# Designing a minibinder for a Thermotogae tail assembly chaperone

The target is a tail assembly chaperone from Thermotogae, possibly a single domain of it.

Target sequence: MKHEIITPFYRKTVRINEYNVTFKPLPGSKIFLLSPALKIAPKLEKGGIDLTTEELDAVLSLAEAVIDSWDFGPEKGEVLKVTKENIGLFQFTDLMKILTNSIMMAFPKGELEDFPEGSEKEQKTITKS

Starting minibinder: SEEERRRRRREIVKTSIQKFKILILLVGGDPQSFAEQFSLEEIRFVIRMLELMLEILESDEEKDSEEIKEDIEEIKEYLEYFKEAEREKLSQ

Folding the sequences together gives this model.
Amino acid sequence: MKHEIITPFYRKTVRINEYNVTFKPLPGSKIFLLSPALKIAPKLEKGGIDLTTEELDAVLSLAEAVIDSWDFGPEKGEVLKVTKENIGLFQFTDLMKILTNSIMMAFPKGELEDFPEGSEKEQKTITKS
Amino acid sequence: SEEERRRRRREIVKTSIQKFKILILLVGGDPQSFAEQFSLEEIRFVIRMLELMLEILESDEEKDSEEIKEDIEEIKEYLEYFKEAEREKLSQ
């Protein structure tokens, strides 16, 4: 069953190189991982790919939080555990595809969607919890 | 309070602008490239998010400040980008 994008059970599987990587929404408890990963934007604007160790770690930390599963691993062997170390084995261009999908999973969907119902916002009775 | 909610909305919009900026950069800056990588449902979700962000800023009491005006123009540019991606997806 396909879940809507805004639920924590939404899953998207993306073909990255010869592997399938399944993404999940970034948990609200891990939103703090987002801002550090976004700090690479100035380098991307200039076409730079020389990430510092700290920048790379931020990218890998975000990806680790949103990769649910994958079939990545040696041809004869078990699928590798989803960890920062193993995500870091991807070539840079593939890692950037992983980052693209990771950022797509980190939008604050519920908070913005509640705002168009302005008439309900003006009622005091909706403040319970 | 209502003022606290407005401030939080603005901060969320600012963060979301940066998310869309880097997303466009990662895809290569071309709406066709985004349409090739993402589904129609995902493109429409992004459009809905941008439209909500625009509504929030255009209804803000400080909408005439230079910071908010700049953010509004940036959101409109991104909206054009993703609407073009939607058109590309629908034409396939």

All structures and binding effects here, however believable, are computed rather than measured.

## Helix 1 and the loop before helix 3

What happens when binder helix 1 takes R9S, K21R, I22Y and L26I?

Result: The mutant is predicted to bind much worse than the starting design, which remains the reference. The pose shifts. Y22 loses the contacts I22 makes with target I40, L44 and I103, perhaps because a ring fits poorly there, and I26 loses target M96. R21 drops the salt bridge to target E45, and S9 only grazes target F115.

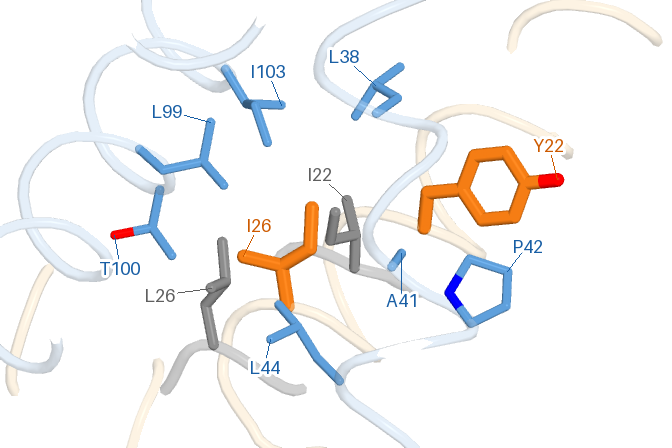
Binder L26I and I22Y near target L38, A41, L44 and L99, with old side chains gray, new ones orange and target residues blue. These views use one predicted model apiece and draw its polar contacts as dashes; a bond that most other predictions lack is treated as absent in the text.

How does the binder fare with L26K in helix 1 and F38M in the loop?

Result: It is far less likely to bind, by the model, and no reliable pose emerges. In the reference, L26 lies against target L44, M96, L99 and T100, while F38 covers target T100 and M104. A lysine charge is probably costly in such greasy surroundings, though losing the ring may also matter.

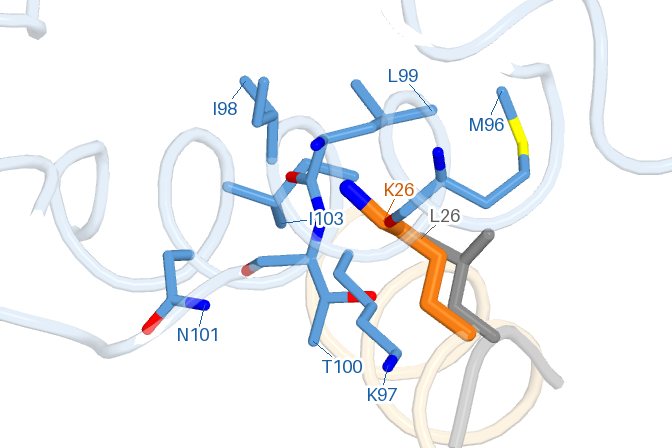
L26K overlaid on the reference pose, near target M96, L99 and T100.

What about F38L in the loop, with E41D and R48Y in helix 3?

Result: These mutations are predicted to impair binding severely. The model cannot place the mutant with confidence. Since E41 and R48 have little contact to lose, suspicion falls on leucine replacing the broad ring over target T100 and M104.

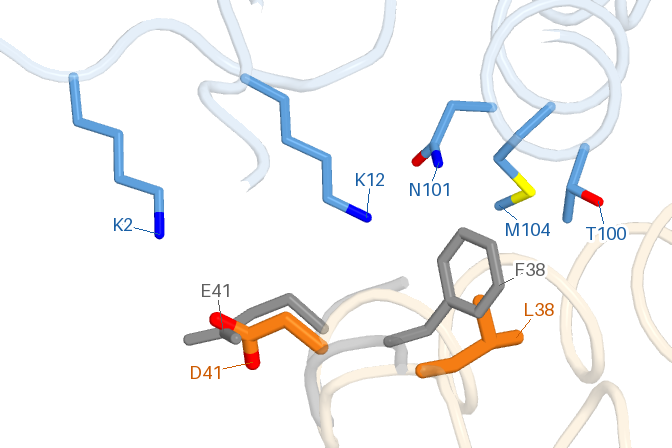
F38L and E41D overlaid on the reference pose, near target K2, K12, T100 and M104.

What follows from R9A, I22K and L25R in helix 1, plus E42I in helix 3?

Result: Predicted binding is much worse, and the pose is uncertain. I22K puts a charge where the reference meets hydrophobic target L38, I40, L44 and I103. E42I removes the acid that pairs with target K12 and hydrogen bonds to target Y10. Either could hurt, as could changing the contacts of R9 with target F115 and L25 with target E45.

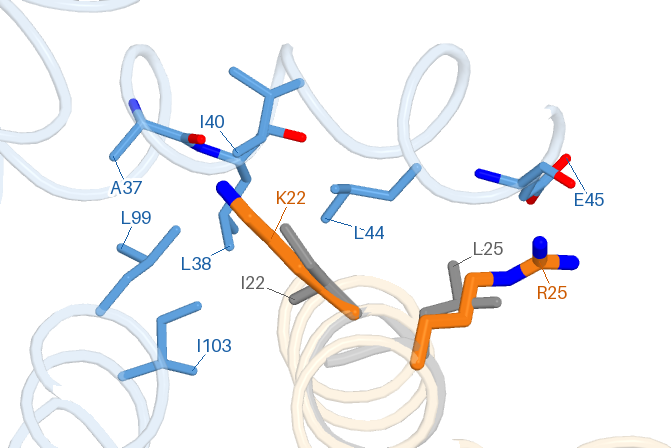
I22K and L25R overlaid on the reference pose, near target L38, I40, L44 and E45.

How do K21E, L26A and R48V affect the binder?

Result: The mutant is less likely to bind, by the model. E21 turns a salt bridge with target E45 into a meeting of like charges. A26 keeps target T100 but no longer reaches L44, M96 or L99, which probably leaves that patch underfilled. Position 48 has no lasting contact before or after.

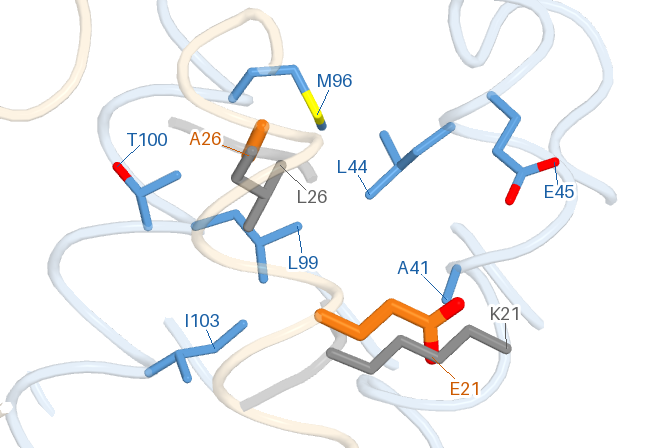
L26A and K21E near target L44, E45, M96, L99 and T100.

## The middle of helix 1 and its surroundings

What if neighbours in helix 1 trade side chains, through I22L and L23I?

Result: The pair is predicted to improve binding, and this mutant becomes the reference. L22 keeps target L38, I40, A41 and I103 while giving up L44. Position 23 moves from target T100 to I103, M104 and F107, and binder F34 gains target M104. Both side chains stay hydrophobic and equal in size, so better shape matching is a plausible cause.

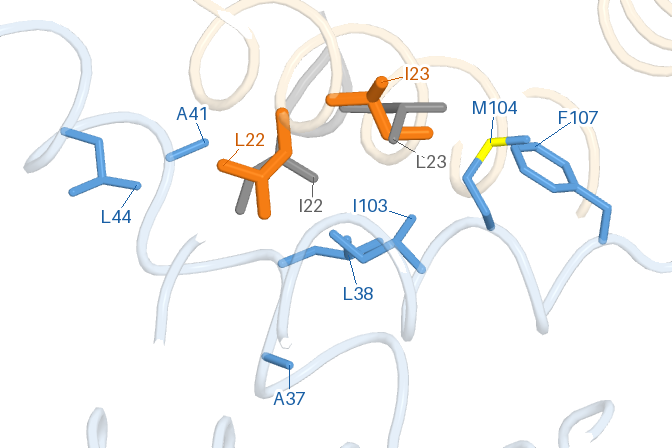
I22L and L23I near target L38, A41, I103, M104 and F107.

What do S16N and F20M do in the same helix?

Result: The mutant is predicted to bind worse. N16 merely brushes target F107, E111 and L112, much as S16 brushes target P108. M20 still meets target F107, but a flexible chain may suit that ring less than phenylalanine does. Binder L52 also loses target E113.

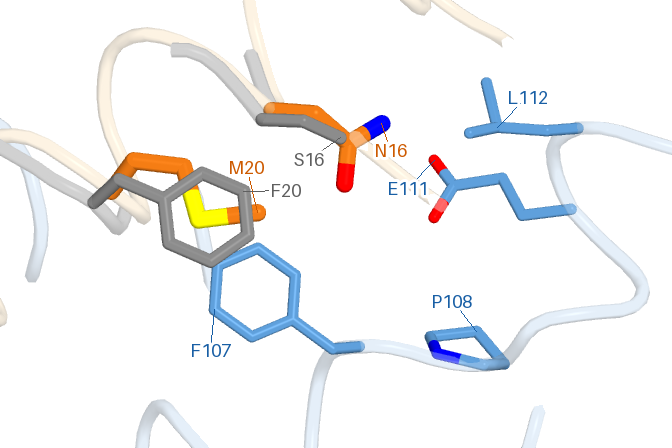
S16N and F20M near target F107, P108, E111 and L112.

How does the design respond to L25V, F38Y and R48N?

Result: By the model, binding becomes far less likely. Y38 gains a hydrogen bond to target N101 and keeps M104, but loses T100. V25 exchanges target A41 for L44, which binder L26 loses, and N48 makes no stable contact. These modest shifts do not readily explain so large a drop.

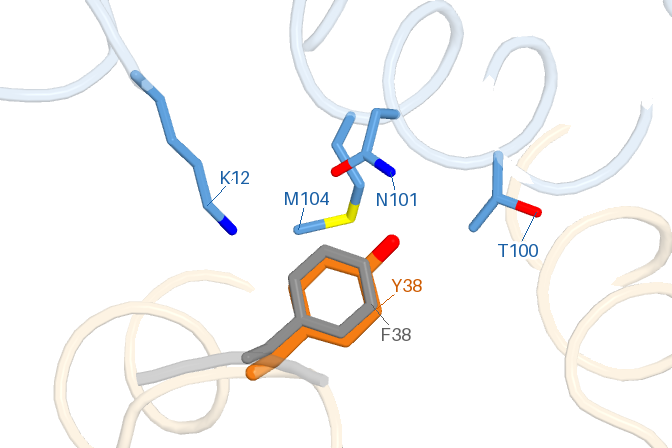
F38Y near target K12, T100, N101 and M104.

What comes of L26A, with F34W in helix 2 and F45Y in helix 3?

Result: A large impairment of binding is predicted, with no dependable pose. The mutant shortens the leucine that reaches target M96 and L99, enlarges the ring on target M104, and adds a hydroxyl to the ring against target I5, I6 and F107. A gap, crowding or a buried polar group could each contribute.

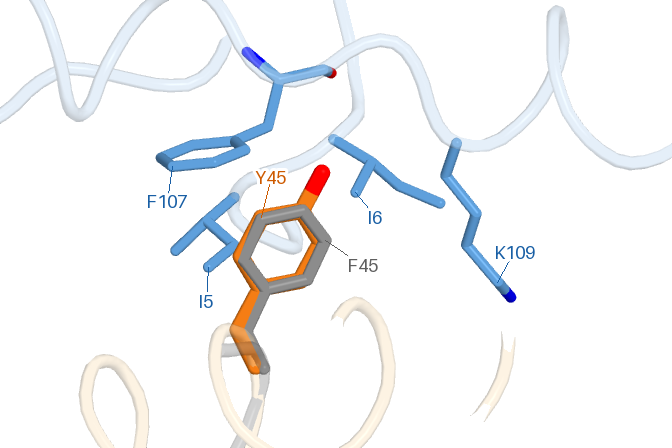
F45Y overlaid on the reference pose, near target I5, I6, F107 and K109.

What is the effect of Q18I in helix 1 and R48M in helix 3?

Result: Together they are predicted to impair binding. I18 sits more firmly on target L38 than Q18 does, while M48 loses a faint contact with target K109. Elsewhere, binder L25 loses target A41 and binder L52 loses target E113, which may offset the local gain.

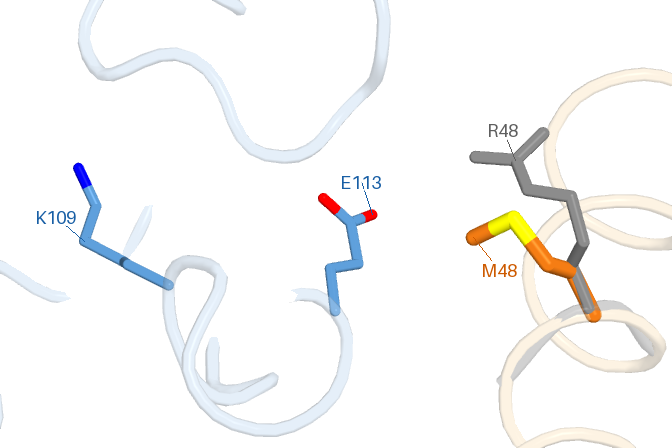
R48M near target K109 and E113.

How does helix 1 take to K19A, I23L and L25I?

Result: This mutant is predicted to bind better and becomes the reference, retaining L22. A19 keeps target L38 and F107, but gives up L34, I103 and a hydrogen bond to the backbone of target A106. Position 23 returns to leucine, touching target M104 and F107, and I25 adds target L44 to A41 and E45. Removing a charge from a hydrophobic surface may outweigh the lost contacts, though no mutation is tested alone.

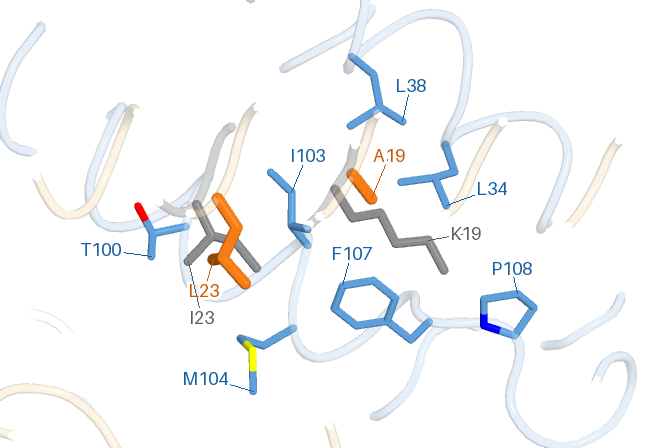
K19A and I23L near target L34, L38, I103, M104 and F107.

## Where the loop meets helix 3

What happens with F20L, F38D, E41P and E42Y?

Result: The model makes this mutant much less likely to bind. The salt bridge to target K12 passes from binder E42 to D38, which loses target T100. Y42 meets target I5 and hydrogen bonds to the backbone of target M104, while P41 may distort helix 3. L20 stays on target F107, but binder A19 and L23 lose it. The new polar contacts apparently cannot make up for these disruptions.

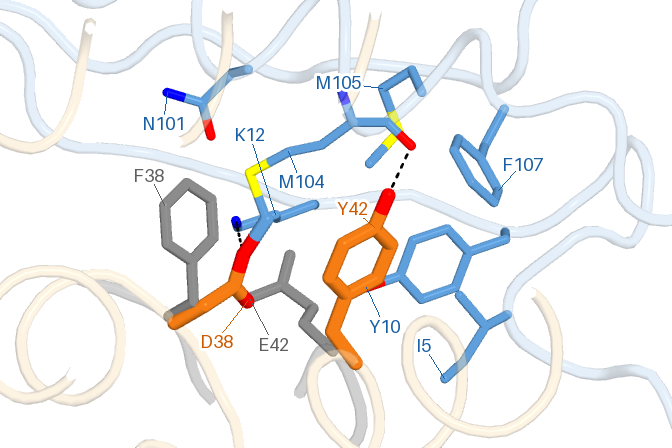
E42Y and F38D near target I5, Y10, K12 and M104.

What about I12M and K21S in helix 1, together with F38W and E41D?

Result: Binding is predicted to be far worse. M12 leaves target P108, E111 and L112 for F115. W38 keeps target M104 but loses T100, suggesting that a larger ring fits differently. S21 and D41 make no lasting contact, although D41 escapes the like charge of target E4.

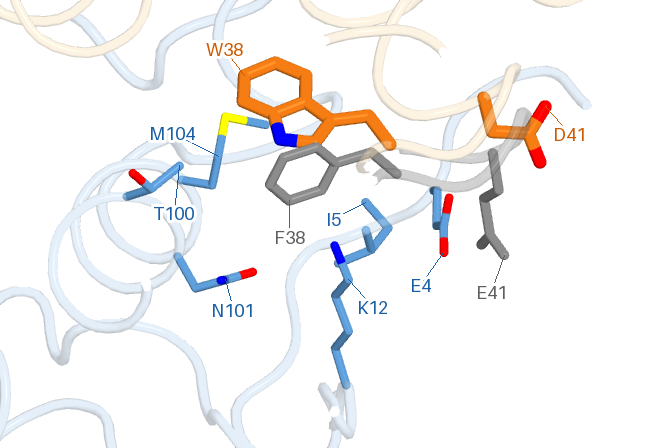
F38W and E41D near target E4, K12, T100 and M104.

## Along helices 1 and 3

What do T15S in helix 1 and I56T in helix 3 change?

Result: Predicted binding is essentially unchanged, and the reference stays. Position 15 trades packing on target L34 for a light touch on S35 and L38, and position 56 loosens on target F115. These contacts may be dispensable, or offset as binder V13 gains target L112 and binder V46 gains target F107.

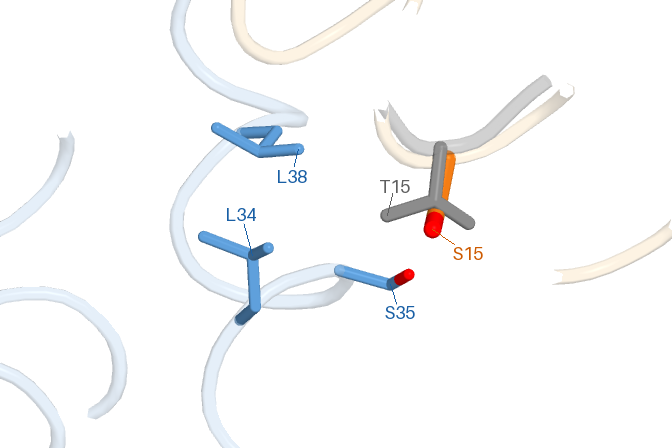
T15S near target L34, S35 and L38.

How does the binder fare with L22Q and E42I?

Result: It is predicted to bind far worse, and its placement is unresolved. Glutamine brings a polar amide to the position that meets target L38, I40, A41 and I103, while isoleucine cannot pair with target K12. Both are plausible liabilities, and their shares cannot be separated.

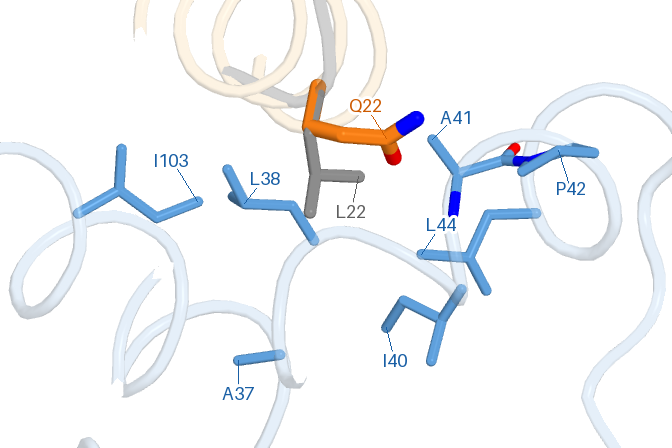
L22Q overlaid on the reference pose, near target L38, I40, A41 and I103.

What follows from I12L and K21R in helix 1, F34Y in helix 2 and S91A in helix 4?

Result: The mutant is more likely to bind, by the model, and becomes the reference. L12 keeps target P108 and L112 but drops E111, and Y34 stays on target M104. Neither R21 nor A91 holds a contact. Binder E41 gains a salt bridge to target K2 and binder V46 gains target F107, while binder I56 loses target F115. The benefit may be indirect, as the mutated residues gain no contacts themselves.

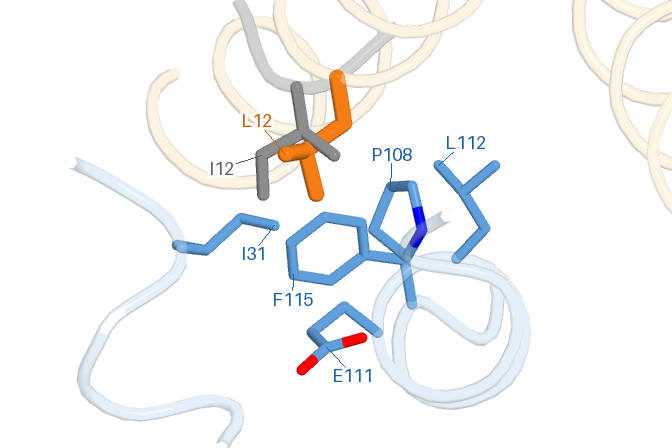
I12L near target P108, E111, L112 and F115.

## The whole interface

This last reference is the best design overall. It carries I12L, K19A, K21R, I22L, L25I, F34Y and S91A, and is predicted to bind far better than the start, with a confidently modelled interface.

Final minibinder: SEEERRRRRRELVKTSIQAFRLLIILVGGDPQSYAEQFSLEEIRFVIRMLELMLEILESDEEKDSEEIKEDIEEIKEYLEYFKEAEREKLAQ

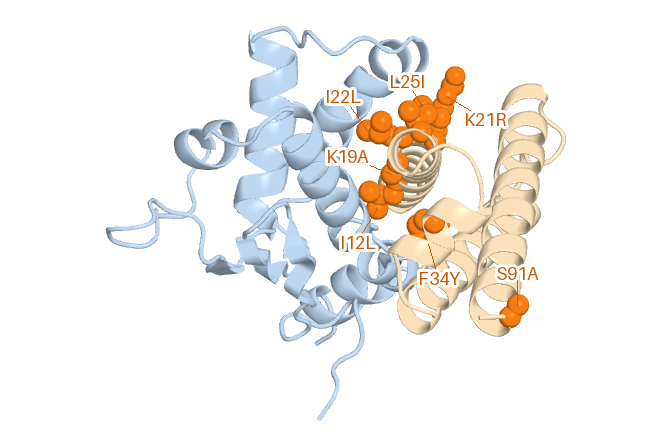
The final complex, with the target pale blue, the binder pale orange and side chains that differ from the start as orange spheres.

What does this target want from a binder? Every mutant combines mutations, so preferences at single positions are inferences.

The predictions favor a hydrophobic face on helix 1. Binder L22, I25 and L26 cover target L38, I40, A41, L44, M96, L99 and I103, while A19, F20 and L23 gather around target F107. Leucine suits positions 12, 22 and 26, and either leucine or isoleucine serves at 23.

They also favor phenylalanine at binder position 38, over target T100 and M104, since every replacement tried, even an aromatic one, belongs to a mutant predicted to bind far worse. Position 34 accepts phenylalanine or tyrosine against target M104. In helix 3, F45, V46, M49 and L52 extend the hydrophobic contact across target I5, I6, F107 and L112. The favored design adds salt bridges from binder E42 to target K12, binder E41 to target K2, and binder R5 to target E122.

The predictions disfavor polar, charged or bulky aromatic side chains at binder position 22, lysine or alanine at 26, and loss of the glutamate at 42. An added hydrogen bond is a poor guide here if it comes with disturbed hydrophobic packing.